The starting design was an antibody Fv, a pair of VH and VL domains, set against large ribosomal subunit protein bL21 from Thermosipho africanus. It had no well-defined position on that target. All structures and binding effects described here were predicted by computer, and none was measured at the bench.

Target sequence: MYAIVESGGKQFRVEPGKVFFTERVVGKGEGEEVKLDKVLMVKTDDGKVLVGKPYLENVEIKGTIVEHGRARKVIVGKFRPRKNYRRIKGHRQWYTAIKVEEIQVK

Starting design: VH: QVELVQSGAEVKKPGESLKISCKGSGYIEVLNNWGWVRQAPGKGLEWMGIIDLNNGYTRYSPSFQGQVTISADKSISTAYLQWSSLKASDTAMYYCATAFQFGITLRYWGQGTLVTVSS VL: DIALTQPASVSGSPGQSITISCTGTSSDFGDDGDLSWYQQHPGKAPKLMIYDVSKRPSGVSNRFSGSKSGNTASLTISGLQAEDEADYYCSSDDGDEFTTVFGGGTKLTVL

In silico complex, binder last:
């Protein structure tokens, strides 16, 4: 079972027990529950596909916040000298990591 | 949840090689960055280096560059720390710890591996 | 390169508030540092207490708080308890995005 949700103006595939990274969620700390209410579609375990217009209103997706942070580039194989370190570092985007706990079709 | 389990304590002589391991379980797919931290007896924490398990690339502390090798096997969610020739000064506790793919914050820690190097 | 300086020890009585400082030597620490605090009890692995200056992981008491002003970060423990007696380390990146340093550590004694 998985769903496609809209969060922060972007689309994400979410599955129970998996973590995804979205734009900053304000007003909630680690361990707090979030509800993903902009559900575009759900594929059920028996293969049925439910599609929203644009959102499914009978689907409840719960998640738990596991981190708030600022994105870094991935580790690269060669060290690259930094010429404008201050500007590069100040460009990082905020993110929230969410563990998907359940997808419930009511 | 996330669990990191390190290999058992080691007693070695100077000049011997050693490879210790750190195996993860749980929702570790997004915990790409695995670091190694040394703590000599009665001393503070020392960051040794980090590996991204997804691409195999590393960064080392200048103090440890060329002194150890950090490697990983993504297929079994395991990171390694390796010496080609141990010294008595390598006697320490060695921790592995992991960060999410976008960070260096060491969120989950292994139990530690005690390495003792003596004649 | 960044060096992080902590006092060697601090002490307090149960119920008091105490603060542990961490002072950096680089502009990277002062403006945009990814600063964390770790607690370590004797014989145990370190535990993350604070990340990104002031964020508390799930399961960490709200008695622990973090702040930063200029090149100095602070870990504050309110309502001090006997179990808070431990070593505390700050940590930050060292100007390279993925290389990290620890402070020298601070031994907290609860009198």
């Amino acid at each position: 079972m998985y769903a496609i949700v809209e969060s922060g103006g972007k689309q994400f595939r979410v599955e129970p027990g998996k973590v995804f990274f979205t734009e900053r969620v304000v007003g909630k700390g680690e361990g707090e529950e979030v509800k993903l209410d902009k559900v575009l579609m759900v594929k059920t375990d028996d293969g049925k596909v439910l599609v929203g217009k644009p959102y499914l209103e009978n689907v409840e997706i719960k998640g738990t916040i596991v981190e708030h942070g600022r994105a870094r580039k991935v580790i690269v194989g060669k060290f690259r000298p930094r010429k404008n370190y201050r500007r590069i570092k100040g460009h990082r985007q905020w993110y929230t990591a969410i563990k998907v706990e359940e997808i419930q079709v009511k | 949840q996330v669990e990191l389990v390190q290999s058992g304590a080691e007693v070695k002589k100077p000049g011997e090689s050693l490879k210790i391991s750190c195996k993860g379980s749980g929702y570790i797919e997004v915990l790409n960055n695995w670091g190694w931290v040394r703590q000599a007896p009665g001393k503070g924490l020392e960051w040794m280096g980090i590996i991204d398990l997804n691409n195999g690339y590393t960064r080392y502390s200048p103090s440890f560059q060329g002194q150890v090798t950090i490697s990983a096997d993504k297929s079994i969610s395991t990171a390694y720390l390796q010496w080609s020739s141990l010294k008595a000064s390598d006697t320490a506790m060695y921790y592995c710890a992991t960060a999410f793919q976008f960070g260096i914050t060491l969120r989950y820690w292994g139990q530690g591996t005690l390495v003792t190097v003596s004649s | 390169d960044i060096a992080l300086t902590q006092p060697a020890s601090v002490s307090g009585s149960p119920g008091q508030s105490i603060t542990i400082s961490c002072t950096g030597t680089s502009s990277d620490f002062g403006d945009d540092g990814d600063l964390s605090w770790y607690q370590q009890h004797p014989g145990k692995a370190p535990k993350l207490m604070i990340y990104d200056v002031s964020k508390r992981p799930s399961g960490v008491s709200n008695r622990f708080s973090g702040s930063k002003s200029g090149n100095t970060a602070s870990l504050t423990i309110s309502g001090l308890q006997a179990e808070d007696e431990a070593d505390y380390y700050c940590s930050s990146d060292d100007g390279d995005e993925f290389t990290t340093v620890f402070g020298g550590g601070t031994k907290l004694t609860v009198l």

Residues are numbered sequentially along each chain, rather than by an antibody scheme. Binder residues are marked VH or VL, and all others belong to the target. Each mutant was made from the best design so far and compared with it.

The first mutant carried VL p.Pro57Ala in CDR-L2, where the proline had no identifiable target partner. It was inferior to the starting design by the score. Alanine frees a backbone that proline restrains, but the mutant had no settled position either, so contacts could not explain the result.

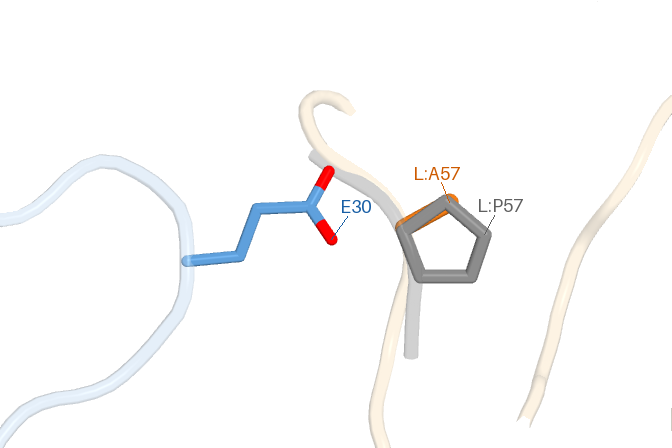
VL p.Pro57Ala is shown with target Glu30, with the old side chain in gray, the new one in orange and the target in blue. Here and below, any dashes link polar atoms that lie close in one sampled model; only those that persist from model to model count as bonds in the text.

The second mutant combined VL p.Pro57Ala with VL p.Glu97Leu, which exchanged a CDR-L3 acid of unknown contacts for a hydrophobic residue. The pair was expected to hurt binding. Placement remained uncertain, and since the alanine swap had been unfavorable alone, the leucine could not be singled out.

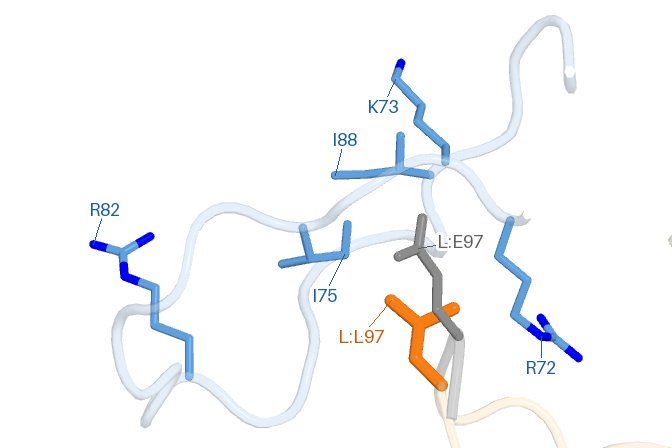
VL p.Glu97Leu is shown with target Arg72, Lys73, Ile75, Arg82 and Ile88.

In CDR-H3, the third mutant made two conservative swaps, VH p.Phe102Tyr and VH p.Arg107Lys, at positions with no assignable contacts. By the model, it was less likely to bind. An aromatic ring and a positive charge were both preserved, but no reliable complex emerged to show why the pair was disfavored.

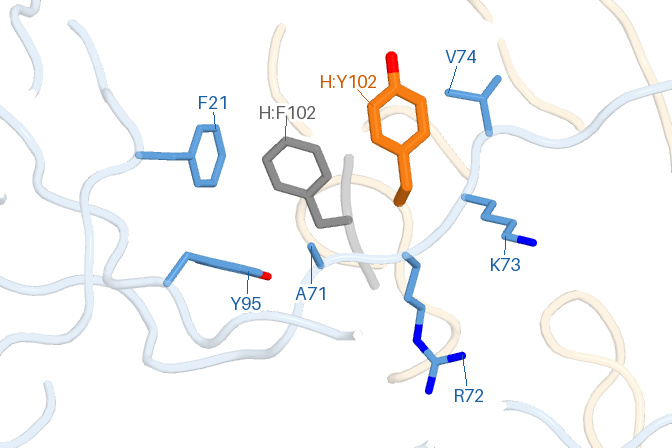
VH p.Phe102Tyr appears with target Phe21, Tyr95 and the stretch from Ala71 to Val74.

The fourth mutant spread its swaps over three loops: VH p.Asn55Asp in CDR-H2, VH p.Gln101Lys in CDR-H3 and VL p.Gly33Asn in CDR-L1. None of the old residues had a known partner. The result was about level with the starting design by the score. The Fv still lacked a definite site, and the swaps were not kept.

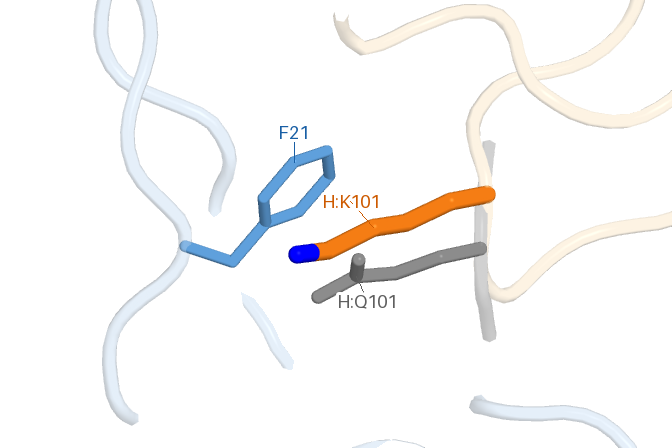
VH p.Gln101Lys is drawn with target Phe21.

Three tyrosines, all without established contacts, were replaced in the fifth mutant, through VH p.Tyr27Arg in CDR-H1, VH p.Tyr57Thr in CDR-H2 and VL p.Tyr51Arg in the framework. Together the swaps were expected to hurt. Tyrosines often supply broad packing surfaces in antibody sites, so their loss may have mattered, although there was no dependable structure to check this against.

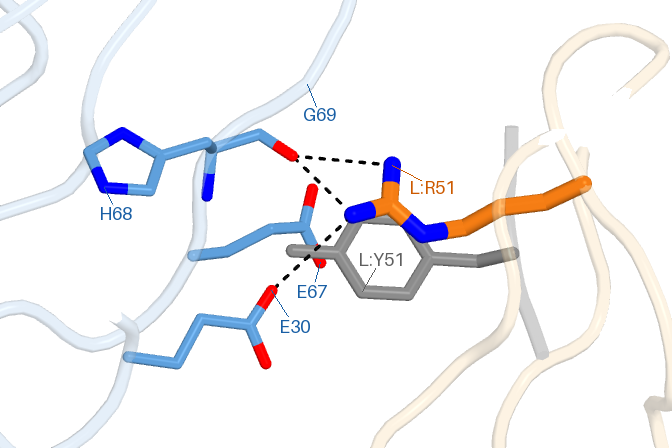
VL p.Tyr51Arg appears with target Glu30, Glu67, His68 and Gly69.

The sixth mutant, VL p.Pro57Leu, put a larger hydrophobic residue in place of the CDR-L2 proline, whose contacts were still unknown. By the score it was inferior, and its placement was unresolved. Both alanine and leucine had now fared worse here, which suggested that proline's restraint of the loop was useful.

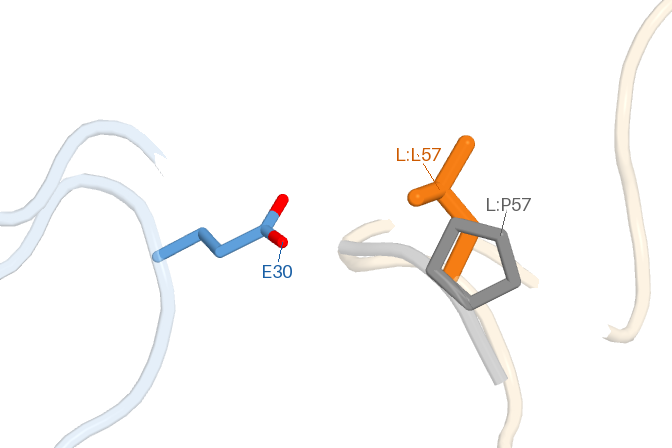
VL p.Pro57Leu is shown with target Glu30, with the old binder laid onto the new pose.

The seventh mutant joined VH p.Asn55Asp to VH p.Phe102Tyr and VH p.Arg107Lys, again with no known contacts to go on. It was modelled as less likely to bind. Adding an acid in CDR-H2 had neither rescued the CDR-H3 pair nor produced a trustworthy complex.

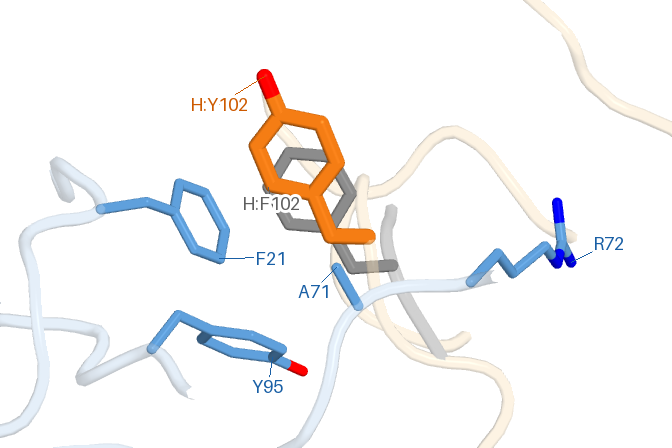
VH p.Phe102Tyr is drawn with target Phe21, Ala71, Arg72 and Tyr95.

The eighth mutant removed two arginines of undetermined role, through VH p.Arg107Gly in CDR-H3 and VL p.Arg56Asn in CDR-L2. These swaps were expected to hurt, and the starting design remained the best design so far. With the Fv still unplaced, lost charge could not be distinguished from added loop flexibility as a cause.

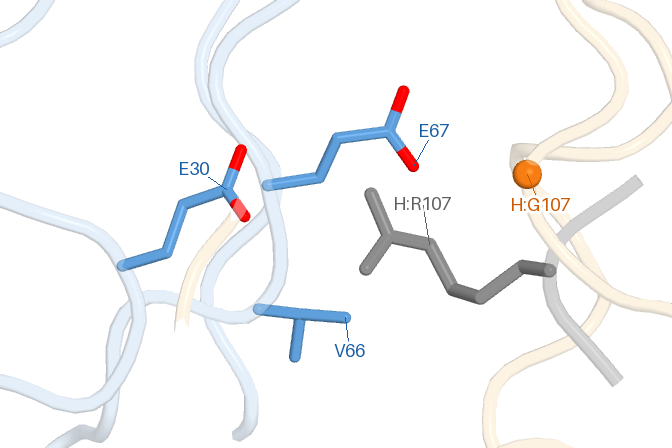
VH p.Arg107Gly is shown with target Glu30, Val66 and Glu67.

The ninth mutant paired VH p.Gln101Lys in CDR-H3 with VL p.Lys55Leu in CDR-L2. Neither old residue had a defined contact. This mutant was superior by the score and became the best design so far.

The Fv now took up a definite position, with VH Lys101 resting against target Phe21 and VL Leu55 against target His68, both on strands. Lysine has a long hydrocarbon stem that can lie along an aromatic ring, and leucine offers a nonpolar surface to a histidine ring. Such packing plausibly helped to settle the complex. Neither swap had been tried alone, however, and the lysine had also appeared in the neutral fourth mutant, so the credit belonged to the pair.

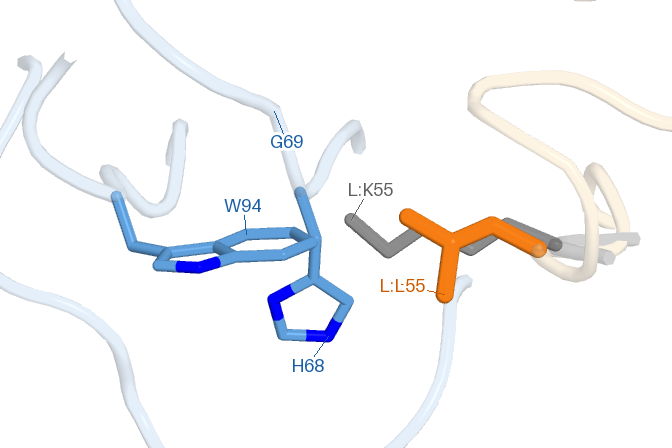
VL p.Lys55Leu appears with target His68, Gly69 and Trp94.

On that background, the tenth mutant introduced VL p.Gly95Ile in CDR-L3, where the glycine had made no lasting contact with the target. The swap was expected to help and was carried forward.

VL Ile95 packed against Arg72 in a target loop, and the binder shifted. Neighboring VL Asp96 gained a hydrogen bond from its backbone to Arg72 and another to the backbone of Lys73. Meanwhile VH Asp52, VH Asn55 and VH Tyr57 lost their contacts with target Ile75. The isoleucine probably gave the arginine's long side chain a surface that glycine could not offer, although the benefit could also have come from the wider rearrangement.

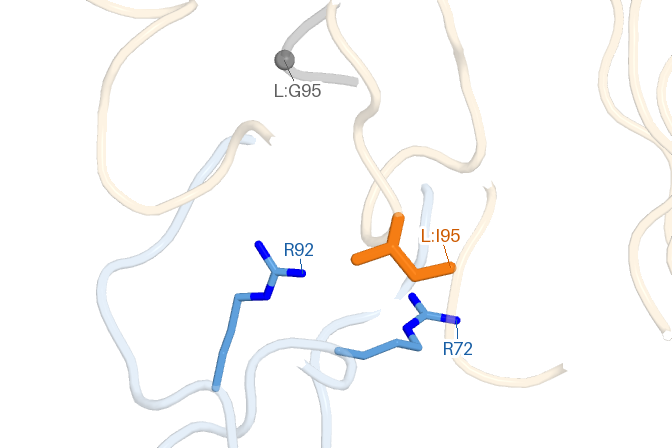
VL p.Gly95Ile is shown with target Arg72 and Arg92, with the old binder superimposed on the new pose.

The eleventh mutant carried VH p.Phe102Tyr, VH p.Arg107Lys and VL p.Glu97Leu. VH Phe102 had packed against target Phe21 and Tyr95. VH Arg107 had formed salt bridges with Glu30 and Glu67 while also lying against the latter, and VL Glu97 had no steady partner. The combination proved inferior by the score.

VH Tyr102 kept both aromatic contacts, and VL Leu97 found no partner. VH Lys107 retained the bridge to Glu30 but exchanged Glu67 for a hydrogen bond to the backbone of Val66. The backbone bond from VL Asp96 to Arg72 also disappeared. Either loss might have contributed.

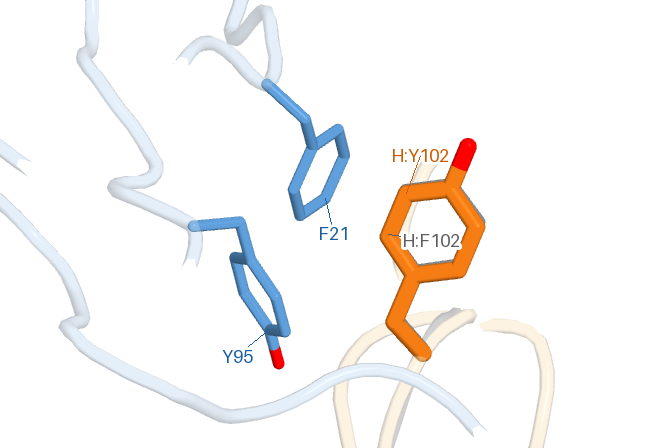
VH p.Phe102Tyr is drawn with target Phe21 and Tyr95.

The twelfth mutant contained only VH p.Arg107Lys and VL p.Glu97Leu, replacing the arginine that bridged Glu30 and Glu67 and the unengaged CDR-L3 glutamate. It was less likely to bind, by the model. VH Lys107 again reached Glu30 and the Val66 backbone but not Glu67, and VL Leu97 again made no stable contact. Arginine's broad guanidinium group may have suited this acidic patch better than lysine's compact amine. The leucine swap also removed a negative charge from a loop facing basic target residues, so the cause remained ambiguous.

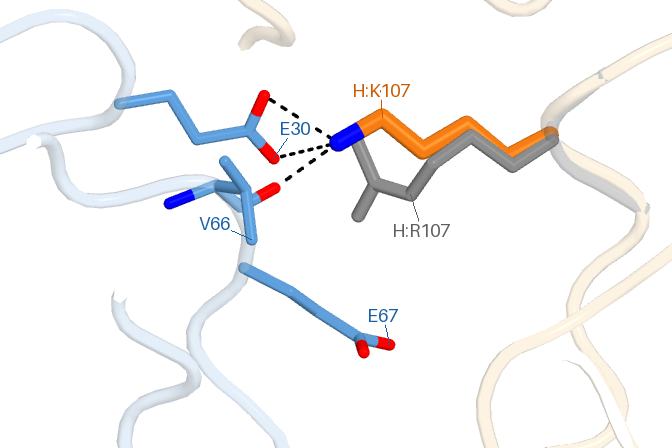
VH p.Arg107Lys appears with target Glu30, Val66 and Glu67.

The thirteenth mutant made the single swap VH p.Phe102Ile, at the ring that lay against target Phe21 and Tyr95. By the score it was far inferior. VH Ile102 still touched both residues, while VL Asp96 lost its backbone bond to Arg72. Because the swap stood alone, the penalty could be assigned to it. A flat ring probably fitted the two aromatic partners in a way that a shorter, branched side chain could not, since touching the same residues need not mean fitting them equally well.

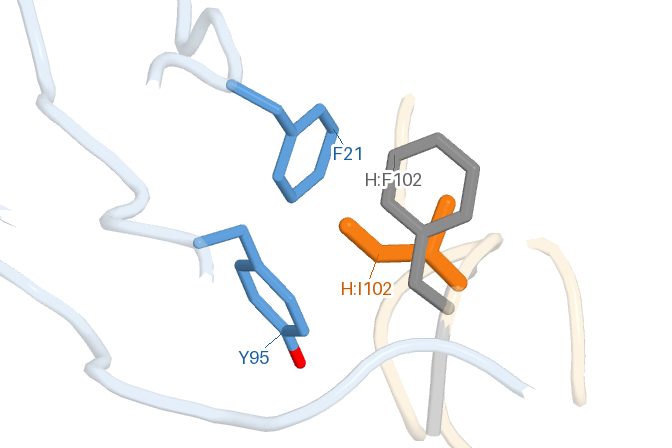
VH p.Phe102Ile is shown with target Phe21 and Tyr95.

The fourteenth mutant brought together VH p.Phe102Tyr, VH p.Gly103Ser and VL p.Gly33Asn. The phenylalanine had packed against Phe21 and Tyr95, whereas VH Gly103 had only grazed Tyr95 and VL Gly33 had only grazed Arg70. The model made this mutant more likely to bind, and it became the best design so far.

VH Tyr102 preserved the aromatic packing. VH Ser103 lightly brushed Glu67 and Tyr95, as VL Asn33 did Arg70 and Arg92. Clearer changes lay elsewhere in CDR-L1, where VL Asp31 gained a salt bridge to Arg70 and a backbone hydrogen bond to Arg92, and VL Asp32 came to rest against Lys73. VL Asp96 lost its bond to the Lys73 backbone. Replacing flexible glycines may have steadied the loops and presented the acids to the basic patch, but no swap was isolated as the cause.

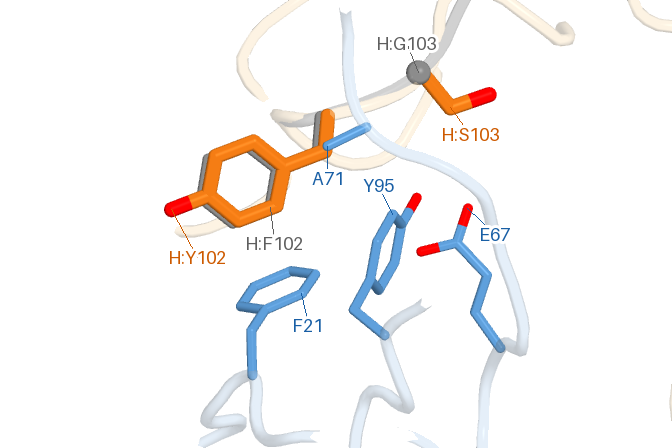
VH p.Phe102Tyr and VH p.Gly103Ser appear with target Phe21, Glu67, Ala71 and Tyr95.

The fifteenth mutant carried VH p.Tyr27His, VH p.Tyr102Phe and VL p.Asp31Trp. VH Tyr27 had lain against Val19 and Lys99, and VH Tyr102 against Phe21 and Tyr95. VL Asp31 had formed salt bridges with Arg70 and Lys73, packed against Lys73, and bonded through its backbone to Arg70 and Arg92. Predicted binding was essentially unchanged, and the mutant was not adopted.

VH His27 lost Val19 but packed against Lys99 and hydrogen-bonded to it, while VH Phe102 kept both aromatic partners. VL Trp31 retained only the backbone bond to Arg70, and VL Asp96 lost its salt bridge to Arg72. New hydrogen bonds involving backbone atoms linked VL Asp32 to Arg92, VL Asn33 to Arg70 and VL Asp96 to Lys73. These gains may have offset the losses.

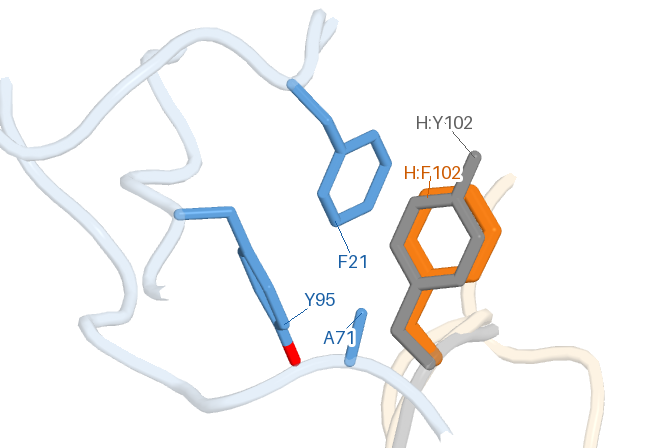
VH p.Tyr102Phe is drawn with target Phe21, Ala71 and Tyr95.

The sixteenth mutant combined VH p.Tyr27Gly with VL p.Ser58Pro. The tyrosine had covered target Val19 and Lys99, and the CDR-L2 serine had sat against Glu30 and hydrogen-bonded to it through its backbone. The swaps were expected to hurt greatly, and the Fv could no longer be placed with confidence. Glycine removed an entire packing side chain, while proline lacked the backbone NH needed to donate a hydrogen bond. Either change could have unseated the binder, and their effects were not separated.

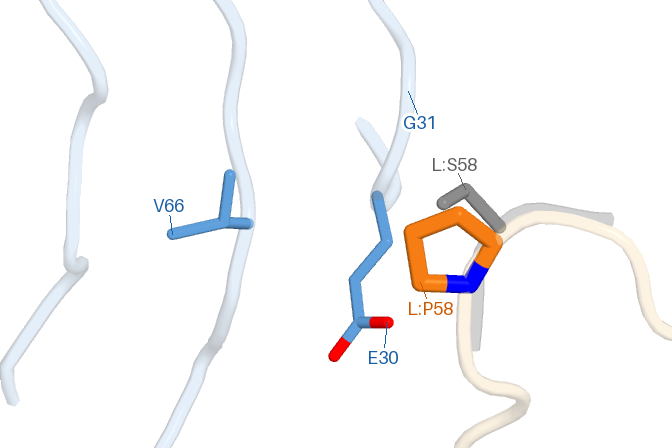
VL p.Ser58Pro is shown with target Glu30, Gly31 and Val66.

The seventeenth mutant altered adjacent CDR-H3 residues through VH p.Tyr102Phe and VH p.Ser103Arg. The tyrosine had packed against Phe21 and Tyr95, and the serine had made glancing contact with Glu67 and Tyr95. This mutant was inferior by the score.

Locally, the contacts looked richer. VH Phe102 added Ala71 to its partners, and VH Arg103 packed against Glu67, formed a salt bridge with it and bonded to the His68 backbone. VL Asp32 gained a backbone bond to Arg92, but VL Asp31 lost its salt bridges and its packing against Lys73. The bulky arginine may have disturbed the neighboring loop. Still, the fifteenth mutant had tolerated similar losses, so the contacts explained the result only in part.

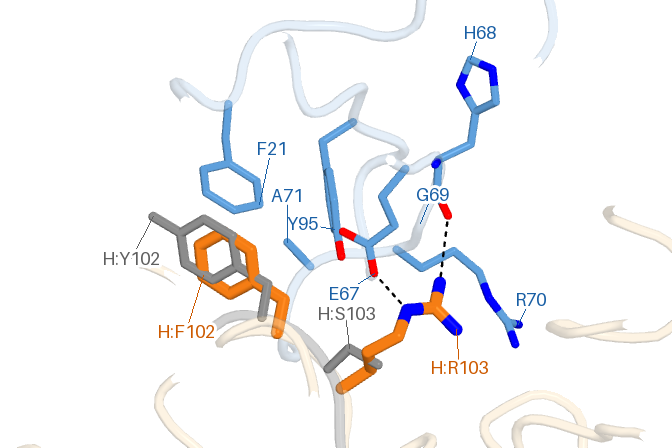
VH p.Tyr102Phe and VH p.Ser103Arg appear with target Phe21, Tyr95 and the stretch from Glu67 to Ala71.

The best design overall was therefore the fourteenth mutant. It carried VH p.Gln101Lys, VH p.Phe102Tyr, VH p.Gly103Ser, VL p.Gly33Asn, VL p.Lys55Leu and VL p.Gly95Ile. It was far superior to the starting design by the score, although its interface was predicted with only moderate confidence.

Final design: VH: QVELVQSGAEVKKPGESLKISCKGSGYIEVLNNWGWVRQAPGKGLEWMGIIDLNNGYTRYSPSFQGQVTISADKSISTAYLQWSSLKASDTAMYYCATAFKYSITLRYWGQGTLVTVSS VL: DIALTQPASVSGSPGQSITISCTGTSSDFGDDNDLSWYQQHPGKAPKLMIYDVSLRPSGVSNRFSGSKSGNTASLTISGLQAEDEADYYCSSDDIDEFTTVFGGGTKLTVL

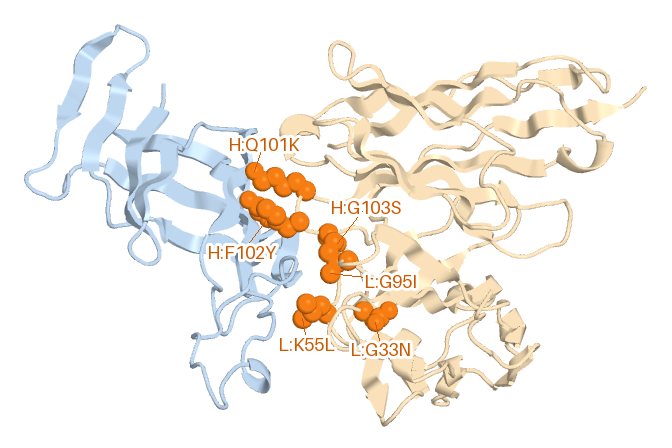
The whole final complex is shown with the target in pale blue, the binder in pale orange and the side chains that differ from the start as orange spheres.

Taken together, the predictions favored a binder that covered the target's strands with aromatic and nonpolar surfaces. VH Val30, VH Phe100, VH Lys101 and VH Tyr102 gathered around target Phe21, while VH Tyr27 covered Val19 and Lys99, and VL Leu55 met His68. VH position 102 appeared to need an aromatic ring, with both phenylalanine and tyrosine accommodated.

Around this packing, the favored design matched the target's charges. VL Asp31, VL Asp32, VL Asp34, VL Asp52 and VL Asp96 faced the basic patch of Arg70, Arg72, Lys73 and Arg92, with hydrophobic VL Ile95 against Arg72, and VH Glu29 paired with Lys18. Target Glu30 was held by VH Arg107, VL Tyr51 and the backbone of VL Ser58. Arginine was the safer choice at VH position 107, although it was never swapped alone and no longer bridged Glu67 in the final design.

The predictions argued most strongly against isoleucine at VH position 102, and against glycine at VH position 27 combined with proline at VL position 58. They also disfavored replacing VL Pro57 in the starting design, and placing arginine at VH position 103 beside VH Phe102, even though that pair made new contacts of its own.